Editing a nanobody against a CHC2-type zinc finger protein

The target was a zinc finger CHC2-type domain-containing protein from a Planctomycetota bacterium: MPGVDFDLLRSEITMQQVLDEIGFRATHRDGDQLRGPCQVHGSTSPHSRACSVNLREGRYYCHKCKSHGNQLELYAAVKNTTVYQAAVDLCHALGRDVPWITRW

The starting nanobody, numbered sequentially along its chain, was: QVQLQESGGGLVMTGGSLRLSCAVSGRTLSISFVAWFRQAPGKEREFVSGMDLYGGSTYSADSVKDRFTISRDKTKNTVYLQMNSLKPEDTAVYYCAAADSSFAYRYLNEDNYMYWGQGTQVTVSS

Predicted complex (target, then binder):
């Protein structure tokens, strides 16, 4: 099974694009820092601020379920799949080629 | 970008010990989990041992849990695998892998690791 160029994808697929794909709706915004309901554990309130997202760094952290990581890992967590499969699925959802590489 | 560099592999007699090192460089502050995988000739790559860098919890495959210990040196950004009581079936290429996310139950699956080293050969002779 071929490898995926994760460094390239992290630079070309933004956290904002991932947030759009998973339906994240910020309930608070301060520059690049967002707060809102967590799609990983499924916040019960639409006003929840449990999930922190930093758009510039491309990272998230849920203060309730402690899920965290980069934008590819967020998509994987929300879709309950591997990071490899999430990268493939995101490329397809965004209409771009998967950047295949020889593993290591 | 994150880079992983394994070292410490080599040839050792059955019953011997080795300590593997995985030096982590680059954007190291985002790394939440480091693991060792191994691949013997003709076999699939398998999880050996891993560590959650935030909580310090460690995990090991049943086949090695009494003989291998994973640890780290925070000051050197280095993770170690101490391998004791080595057996011929431990012969493999050992890979260090890392992820930005903490895994509850998914640390066994290599497809959850974005960063990989080049591997280091461990050979255990009879």
């Amino acid at each position: 099974m071929p490898g995926v160029d994760f460094d390239l994808l992290r630079s070309e697929i933004t956290m904002q694009q991932v947030l759009d794909e998973i339906g994240f709706r910020a309930t608070h915004r301060d520059g690049d820092q967002l707060r809102g309901p967590c799609q990983v554990h499924g916040s019960t309130s639409p006003h929840s601020r449990a999930c922190s997202v930093n758009l510039r760094e491309g990272r998230y952290y849920c203060h309730k379920c402690k899920s965290h990581g980069n934008q590819l890992e967020l998509y994987a967590a929300v879709k309950n799949t591997t990071v490899y499969q999430a990268a493939v699925d995101l490329c397809h959802a965004l209409g771009r080629d998967v950047p295949w590489i020889t593993r290591w | 970008q994150v880079q992983l560099q394994e070292s410490g592999g080599g040839l050792v007699m059955t019953g011997g010990s080795l300590r593997l090192s995985c030096a982590v460089s680059g954007r190291t502050l985002s790394i939440s989990f480091v693991a060792w995988f191994r691949q013997a000739p003709g076999k699939e790559r398998e999880f050996v041992s891993g560590m959650d860098l935030y909580g310090g919890s460690t995990y090991s495959a049943d086949s090695v849990k009494d003989r291998f210990t994973i640890s780290r040196d925070k000051t050197k950004n280095t993770v170690y695998l101490q391998m004791n009581s080595l057996k011929p079936e431990d012969t493999a290429v050992y890979y260090c892998a890392a992820a930005d996310s903490s895994f509850a139950y998914r640390y066994l699956n290599e497809d959850n690791y974005m960063y990989w080293g080049q591997g280091t050969q461990v050979t255990v002779s009879s």

All structures and outcomes here were computed with a structural model, and none was measured.

Round 1 changed M to T at position 114 in CDR3, and as a result much predicted affinity was lost. The binder's M114 had nestled against target F6, R10, N70, L72, E73 and V83, whereas the variant could not be placed reliably. Short, polar threonine probably could not fill this partly hydrophobic site.

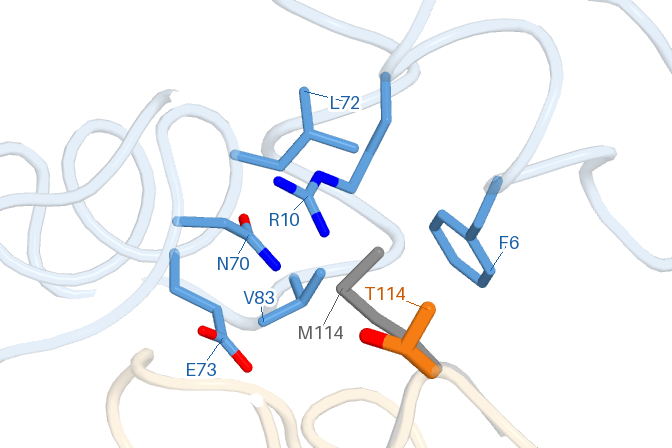
M to T at position 114, overlaid on the earlier pose near target F6, L72 and V83, with the old side chain gray, the new one orange and target residues blue. The close-ups each come from a single predicted structure, whose polar contacts are dashed; a bond that most other predictions lack is treated as absent in the text.

Round 2 changed R to N at position 27 in CDR1, which likely disfavored complex formation strongly. The arginine had formed a salt bridge with target E57, despite lying near positive R10. The variant had no dependable binding mode, perhaps because the lost attraction outweighed the relieved repulsion.

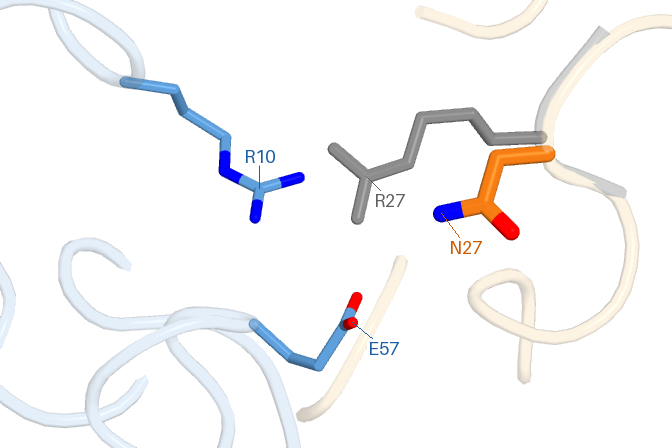
R to N at position 27, overlaid on the earlier pose near target R10 and E57.

Round 3 combined D to R at position 100 with Y to R at position 105, both in CDR3, rendering the modelled binder far less sticky. Binder D100 had formed salt bridges with target R10 and R59, and binder Y105 had hydrogen-bonded to target N80. No convincing complex emerged. Placing arginine against arginines was a plausible cause, though neither edit was tested alone.

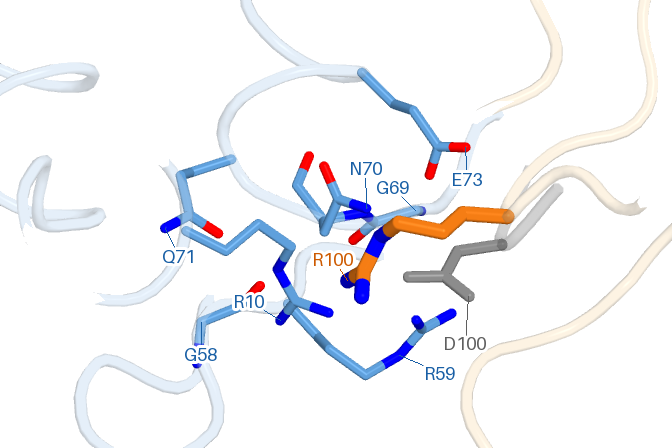
D to R at position 100, overlaid on the earlier pose near target R10, R59 and E73.

Round 4 checked Y to W at position 54 in CDR2 and D to F at position 111 in CDR3, and in silico the pair looked like a major upgrade. The tyrosine had made no lasting contact, but tryptophan lay against target Y61 and H68. Binder F111 gave up the aspartate's salt bridge with target R103, kept its packing on T82 and Y84 and backbone bonds to V83 and Y84, and reached M1. Either aromatic ring may have helped by burying more surface. This variant became the current lead.

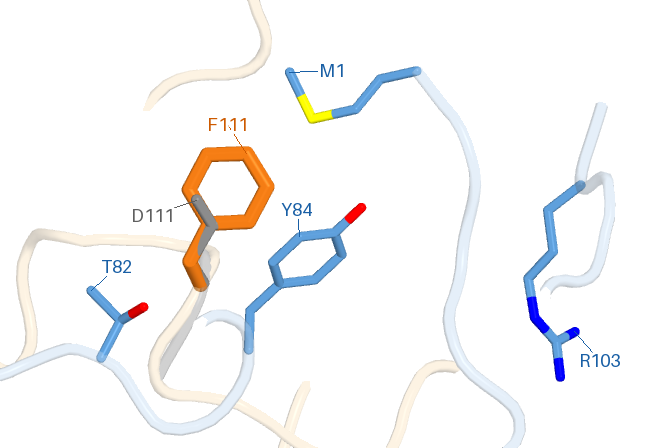
D to F at position 111, with target M1, T82, Y84 and R103.

Round 5 changed N to G at position 109 in CDR3, and predicted binding fell far short of the current lead's. A faint contact with target T82 disappeared, as did binder N112's hydrogen bond to the backbone of target V83. Flexible glycine may have loosened the loop that positioned this neighbor.

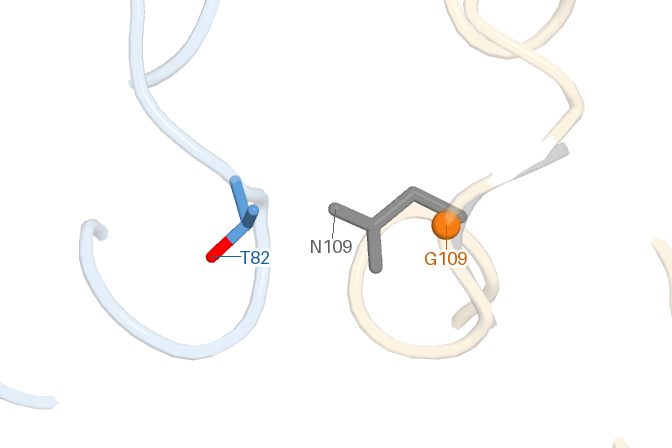
N to G at position 109, with target T82.

Round 6 changed S to R at position 102 in CDR3, and the computed effect on binding was severely detrimental. In the current lead, the serine only grazed target H68. With arginine the complex became uncertain, possibly because a long, positive side chain fitted poorly near target K66.

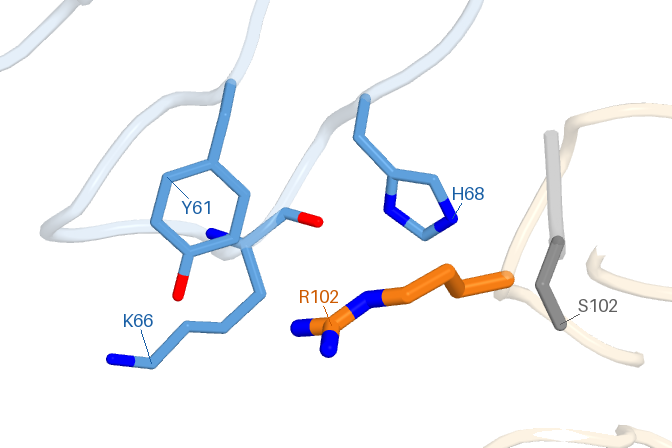
S to R at position 102, overlaid on the earlier pose near target Y61, K66 and H68.

Round 7 changed D to E at position 100, and predicted affinity was gained. In the current lead, the aspartate bonded to target N70 and, through its backbone, to E73, but no longer paired with R10 and R59. Glutamate kept those bonds, restored the salt bridges and rested against N70. Its extra methylene apparently brought the charge within reach of the arginines, despite the nearby negative E73. The edit was carried forward.

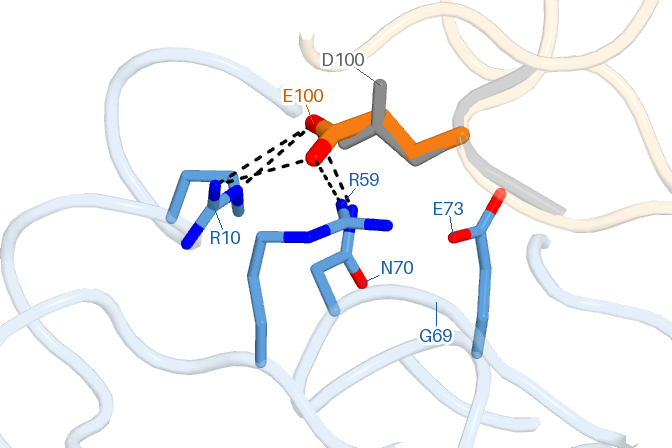
D to E at position 100, with target R10, R59, N70 and E73.

Round 8 paired A to I at position 99 in CDR3 with F to L at position 111, which likely hindered complex formation greatly. Isoleucine, like alanine, merely brushed target E73. Leucine kept the ring's packing partners but lost the backbone bond to target V83. Binder S32 and S101 also lost hydrogen bonds to target H68, and binder E100 its packing on N70. New contacts from binder S102 and F103 evidently did not compensate, and either edit could have shifted the loop.

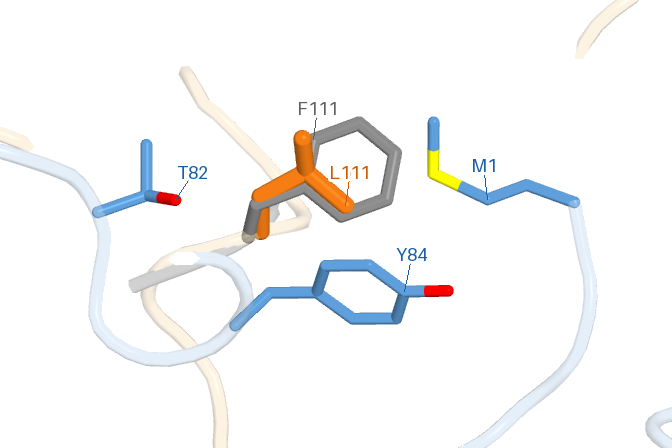
F to L at position 111, with target M1, T82 and Y84.

Round 9 changed M to L at position 114, making the binder less sticky in the model. Leucine still touched target F6, E73 and V83 but lost R10 and L72. Hydrophobicity alone seemed insufficient, and methionine's unbranched, flexible chain probably followed the site better.

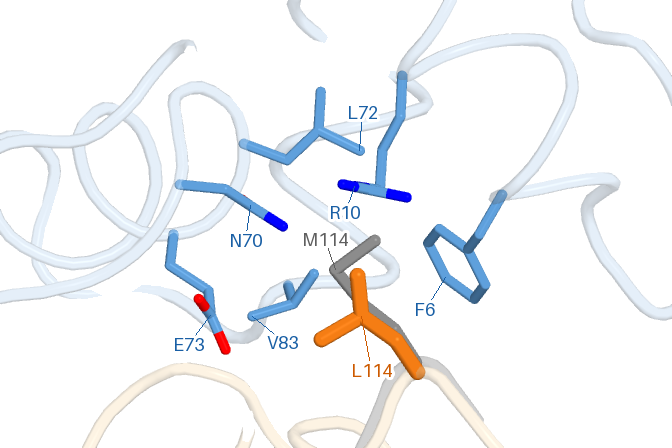
M to L at position 114, with target F6, R10, L72 and V83.

Round 10 checked S to N at position 102, R to K at position 106 and L to P at position 108, all in CDR3, and the computed result looked like an upgrade. Asparagine turned a glancing contact into packing on target H68 and hydrogen bonds to the backbone of K66 and H68, a role that suits an amide beside a strand. Lysine bonded to target N80, whereas arginine had bonded to the backbone of T81. Neither residue at 108 held a contact, though proline may have stiffened the loop. The contributions could not be separated, and all these edits entered the current lead.

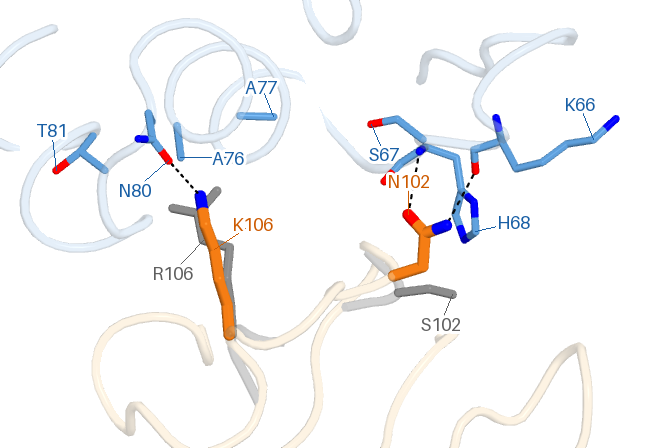
S to N at position 102 and R to K at position 106, with target K66, H68, N80 and T81.

Round 11 combined R to N at position 27 with M to F at position 114, and the variant's predicted binding badly underperformed the current lead's. Asparagine removed the like-charge encounter with target R10 but made no contact of its own. Phenylalanine traded target R10 for N70 and kept methionine's other partners. These contacts did not explain so large a drop, although the edit at 27 had already fared poorly alone.

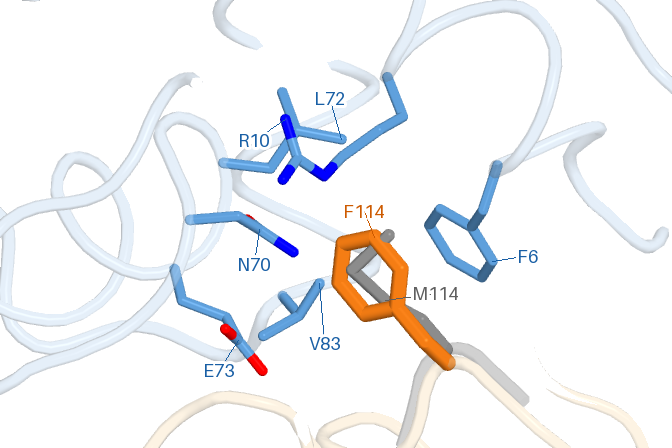
M to F at position 114, with target F6, R10, N70, L72 and V83.

Round 12 made the CDR3 edits A to L at position 99, Y to R at position 113 and Y to P at position 115, whose modelled effect on binding was highly detrimental. Binder A99 had lightly touched target E73, while Y113 skimmed target F6 and V83, and Y115 target D7, R10 and N70. The variant found no reliable placement. These residues at the loop's base may have mattered more for its shape than for their contacts.

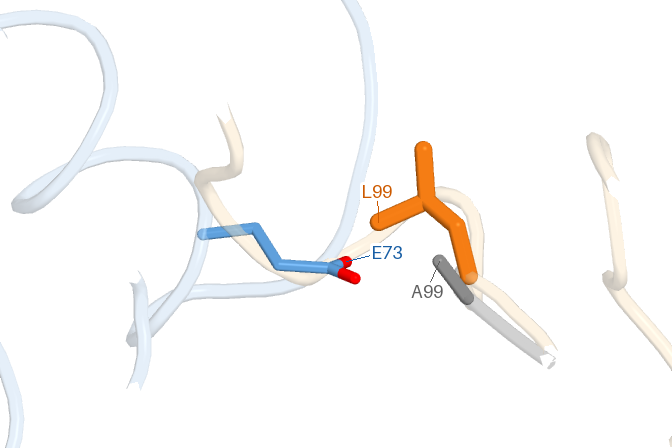
A to L at position 99, overlaid on the earlier pose near target E73.

Round 13 changed W to K at position 54 and N to Q at position 109, and some predicted affinity was lost. Lysine abandoned the packing on target Y61 and H68, and glutamine lost the light touch on T82. Binder R45 and F111 gained contacts with target W104 and R103, respectively, apparently too little to compensate. The result was consistent with a useful tryptophan at 54 but did not isolate it.

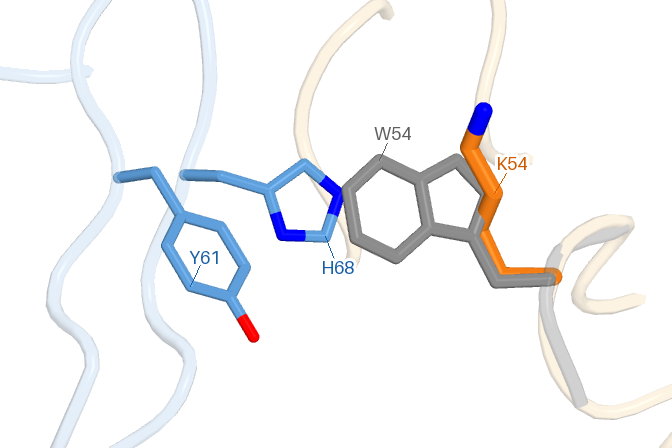
W to K at position 54, with target Y61 and H68.

Round 14 combined W to Y at position 54, N to Y at position 102 and M to E at position 114, which likely disfavored complex formation heavily. The old residues had engaged target Y61, the K66 to H68 strand and the site around F6, and the variant had no trustworthy binding mode. Burying glutamate beside target E73 was one plausible cost, and losing the amide's backbone bonds another.

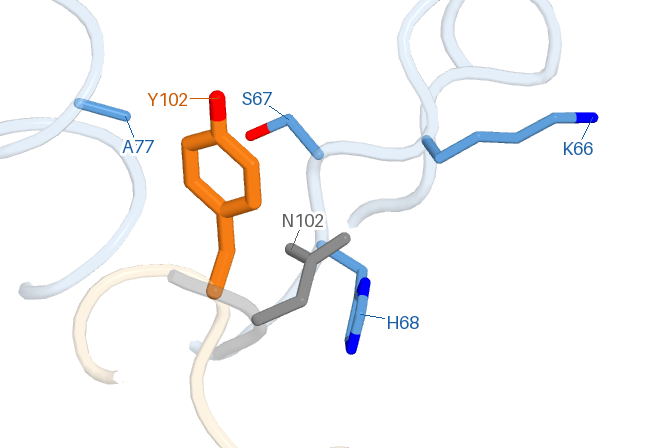
N to Y at position 102, with target K66, S67, H68 and A77.

Round 15 changed S to N at position 32 in CDR1, S to R at position 101 in CDR3 and N to Q at position 102, leaving the modelled binder much less sticky. Each original residue had hydrogen-bonded to target H68, and binder S101 had also sat against target E73. The variant's position could not be settled. Every replacement was larger, which suggested crowding.

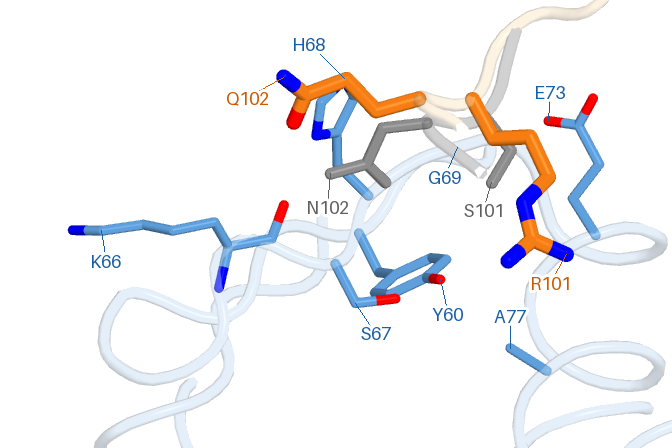
S to R at position 101 and N to Q at position 102, with target K66, H68 and E73.

Round 16 checked R to L at position 27, A to S at position 99 and E to Y at position 100, and in silico they looked like a steep downgrade. Leucine made no lasting contact, while serine gained a hydrogen bond to target E73. Tyrosine bonded to target R10 and lay against R10, N70 and E73, but the salt bridges vanished, as did binder N102's bond to the target H68 backbone. Neutral contacts probably could not replace charge pairing, though the other edits may have contributed.

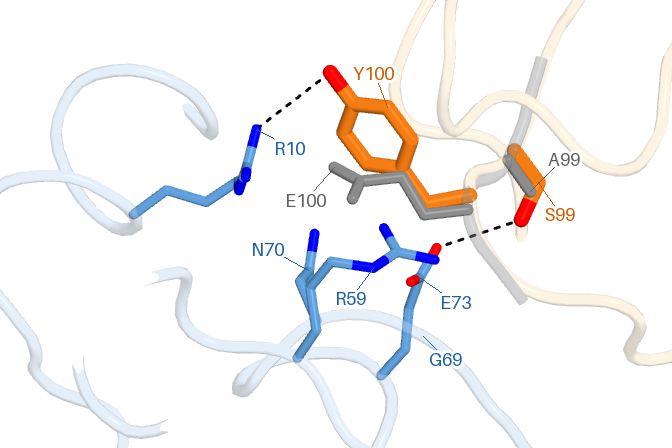
E to Y at position 100 and A to S at position 99, with target R10, R59, N70 and E73.

Round 17 paired A to L at position 99 with E to K at position 100, and predicted binding trailed the current lead's by a wide margin. No credible complex formed. Lysine presumably faced repulsion from target R10 and R59, where glutamate had been attracted, and leucine may have crowded target E73.

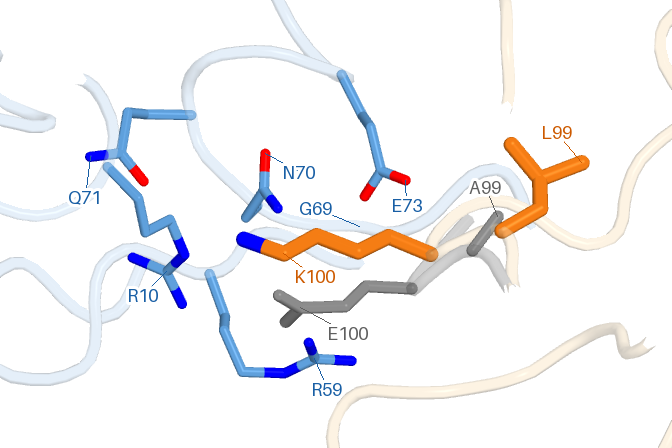
E to K at position 100 and A to L at position 99, overlaid on the earlier pose near target R10, R59 and E73.

The best design came from round 10 and carried W54, E100, N102, K106, P108 and F111. Its interface was modelled with confidence, and it was predicted to bind far better than the starting nanobody: QVQLQESGGGLVMTGGSLRLSCAVSGRTLSISFVAWFRQAPGKEREFVSGMDLWGGSTYSADSVKDRFTISRDKTKNTVYLQMNSLKPEDTAVYYCAAAESNFAYKYPNEFNYMYWGQGTQVTVSS

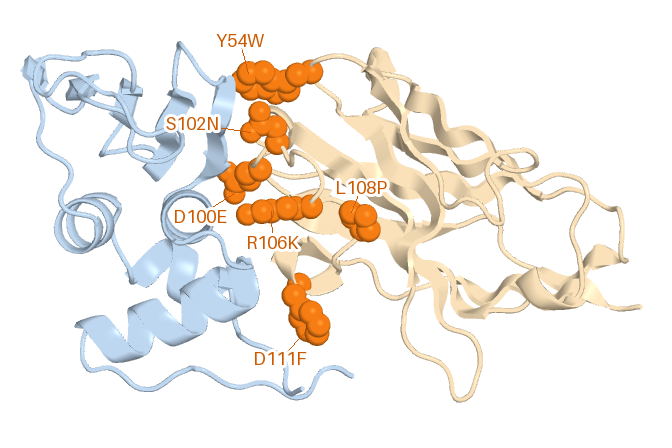
The whole final complex, with the target pale blue, the binder pale orange and side chains that differ from the start as orange spheres.

Against this target, the predictions favored an acid at binder position 100, preferably glutamate, to pair with target R10 and R59, and methionine at 114 to fill the site around target F6, L72 and V83. They also favored large aromatics at 54, against target Y61 and H68, and at 111, against target M1, T82 and Y84, although these arrived together. Around target H68, the preferred side chains were compact hydrogen-bonders: binder S32, S101 and N102. Binder R27 and N109 appeared worth keeping despite their sparse contacts. The predictions argued against arginine at 102, glycine at 109 and shorter or branched residues at 114 and, on evidence from combined edits only, against positive charge at 100 and added bulk at 99 or 101.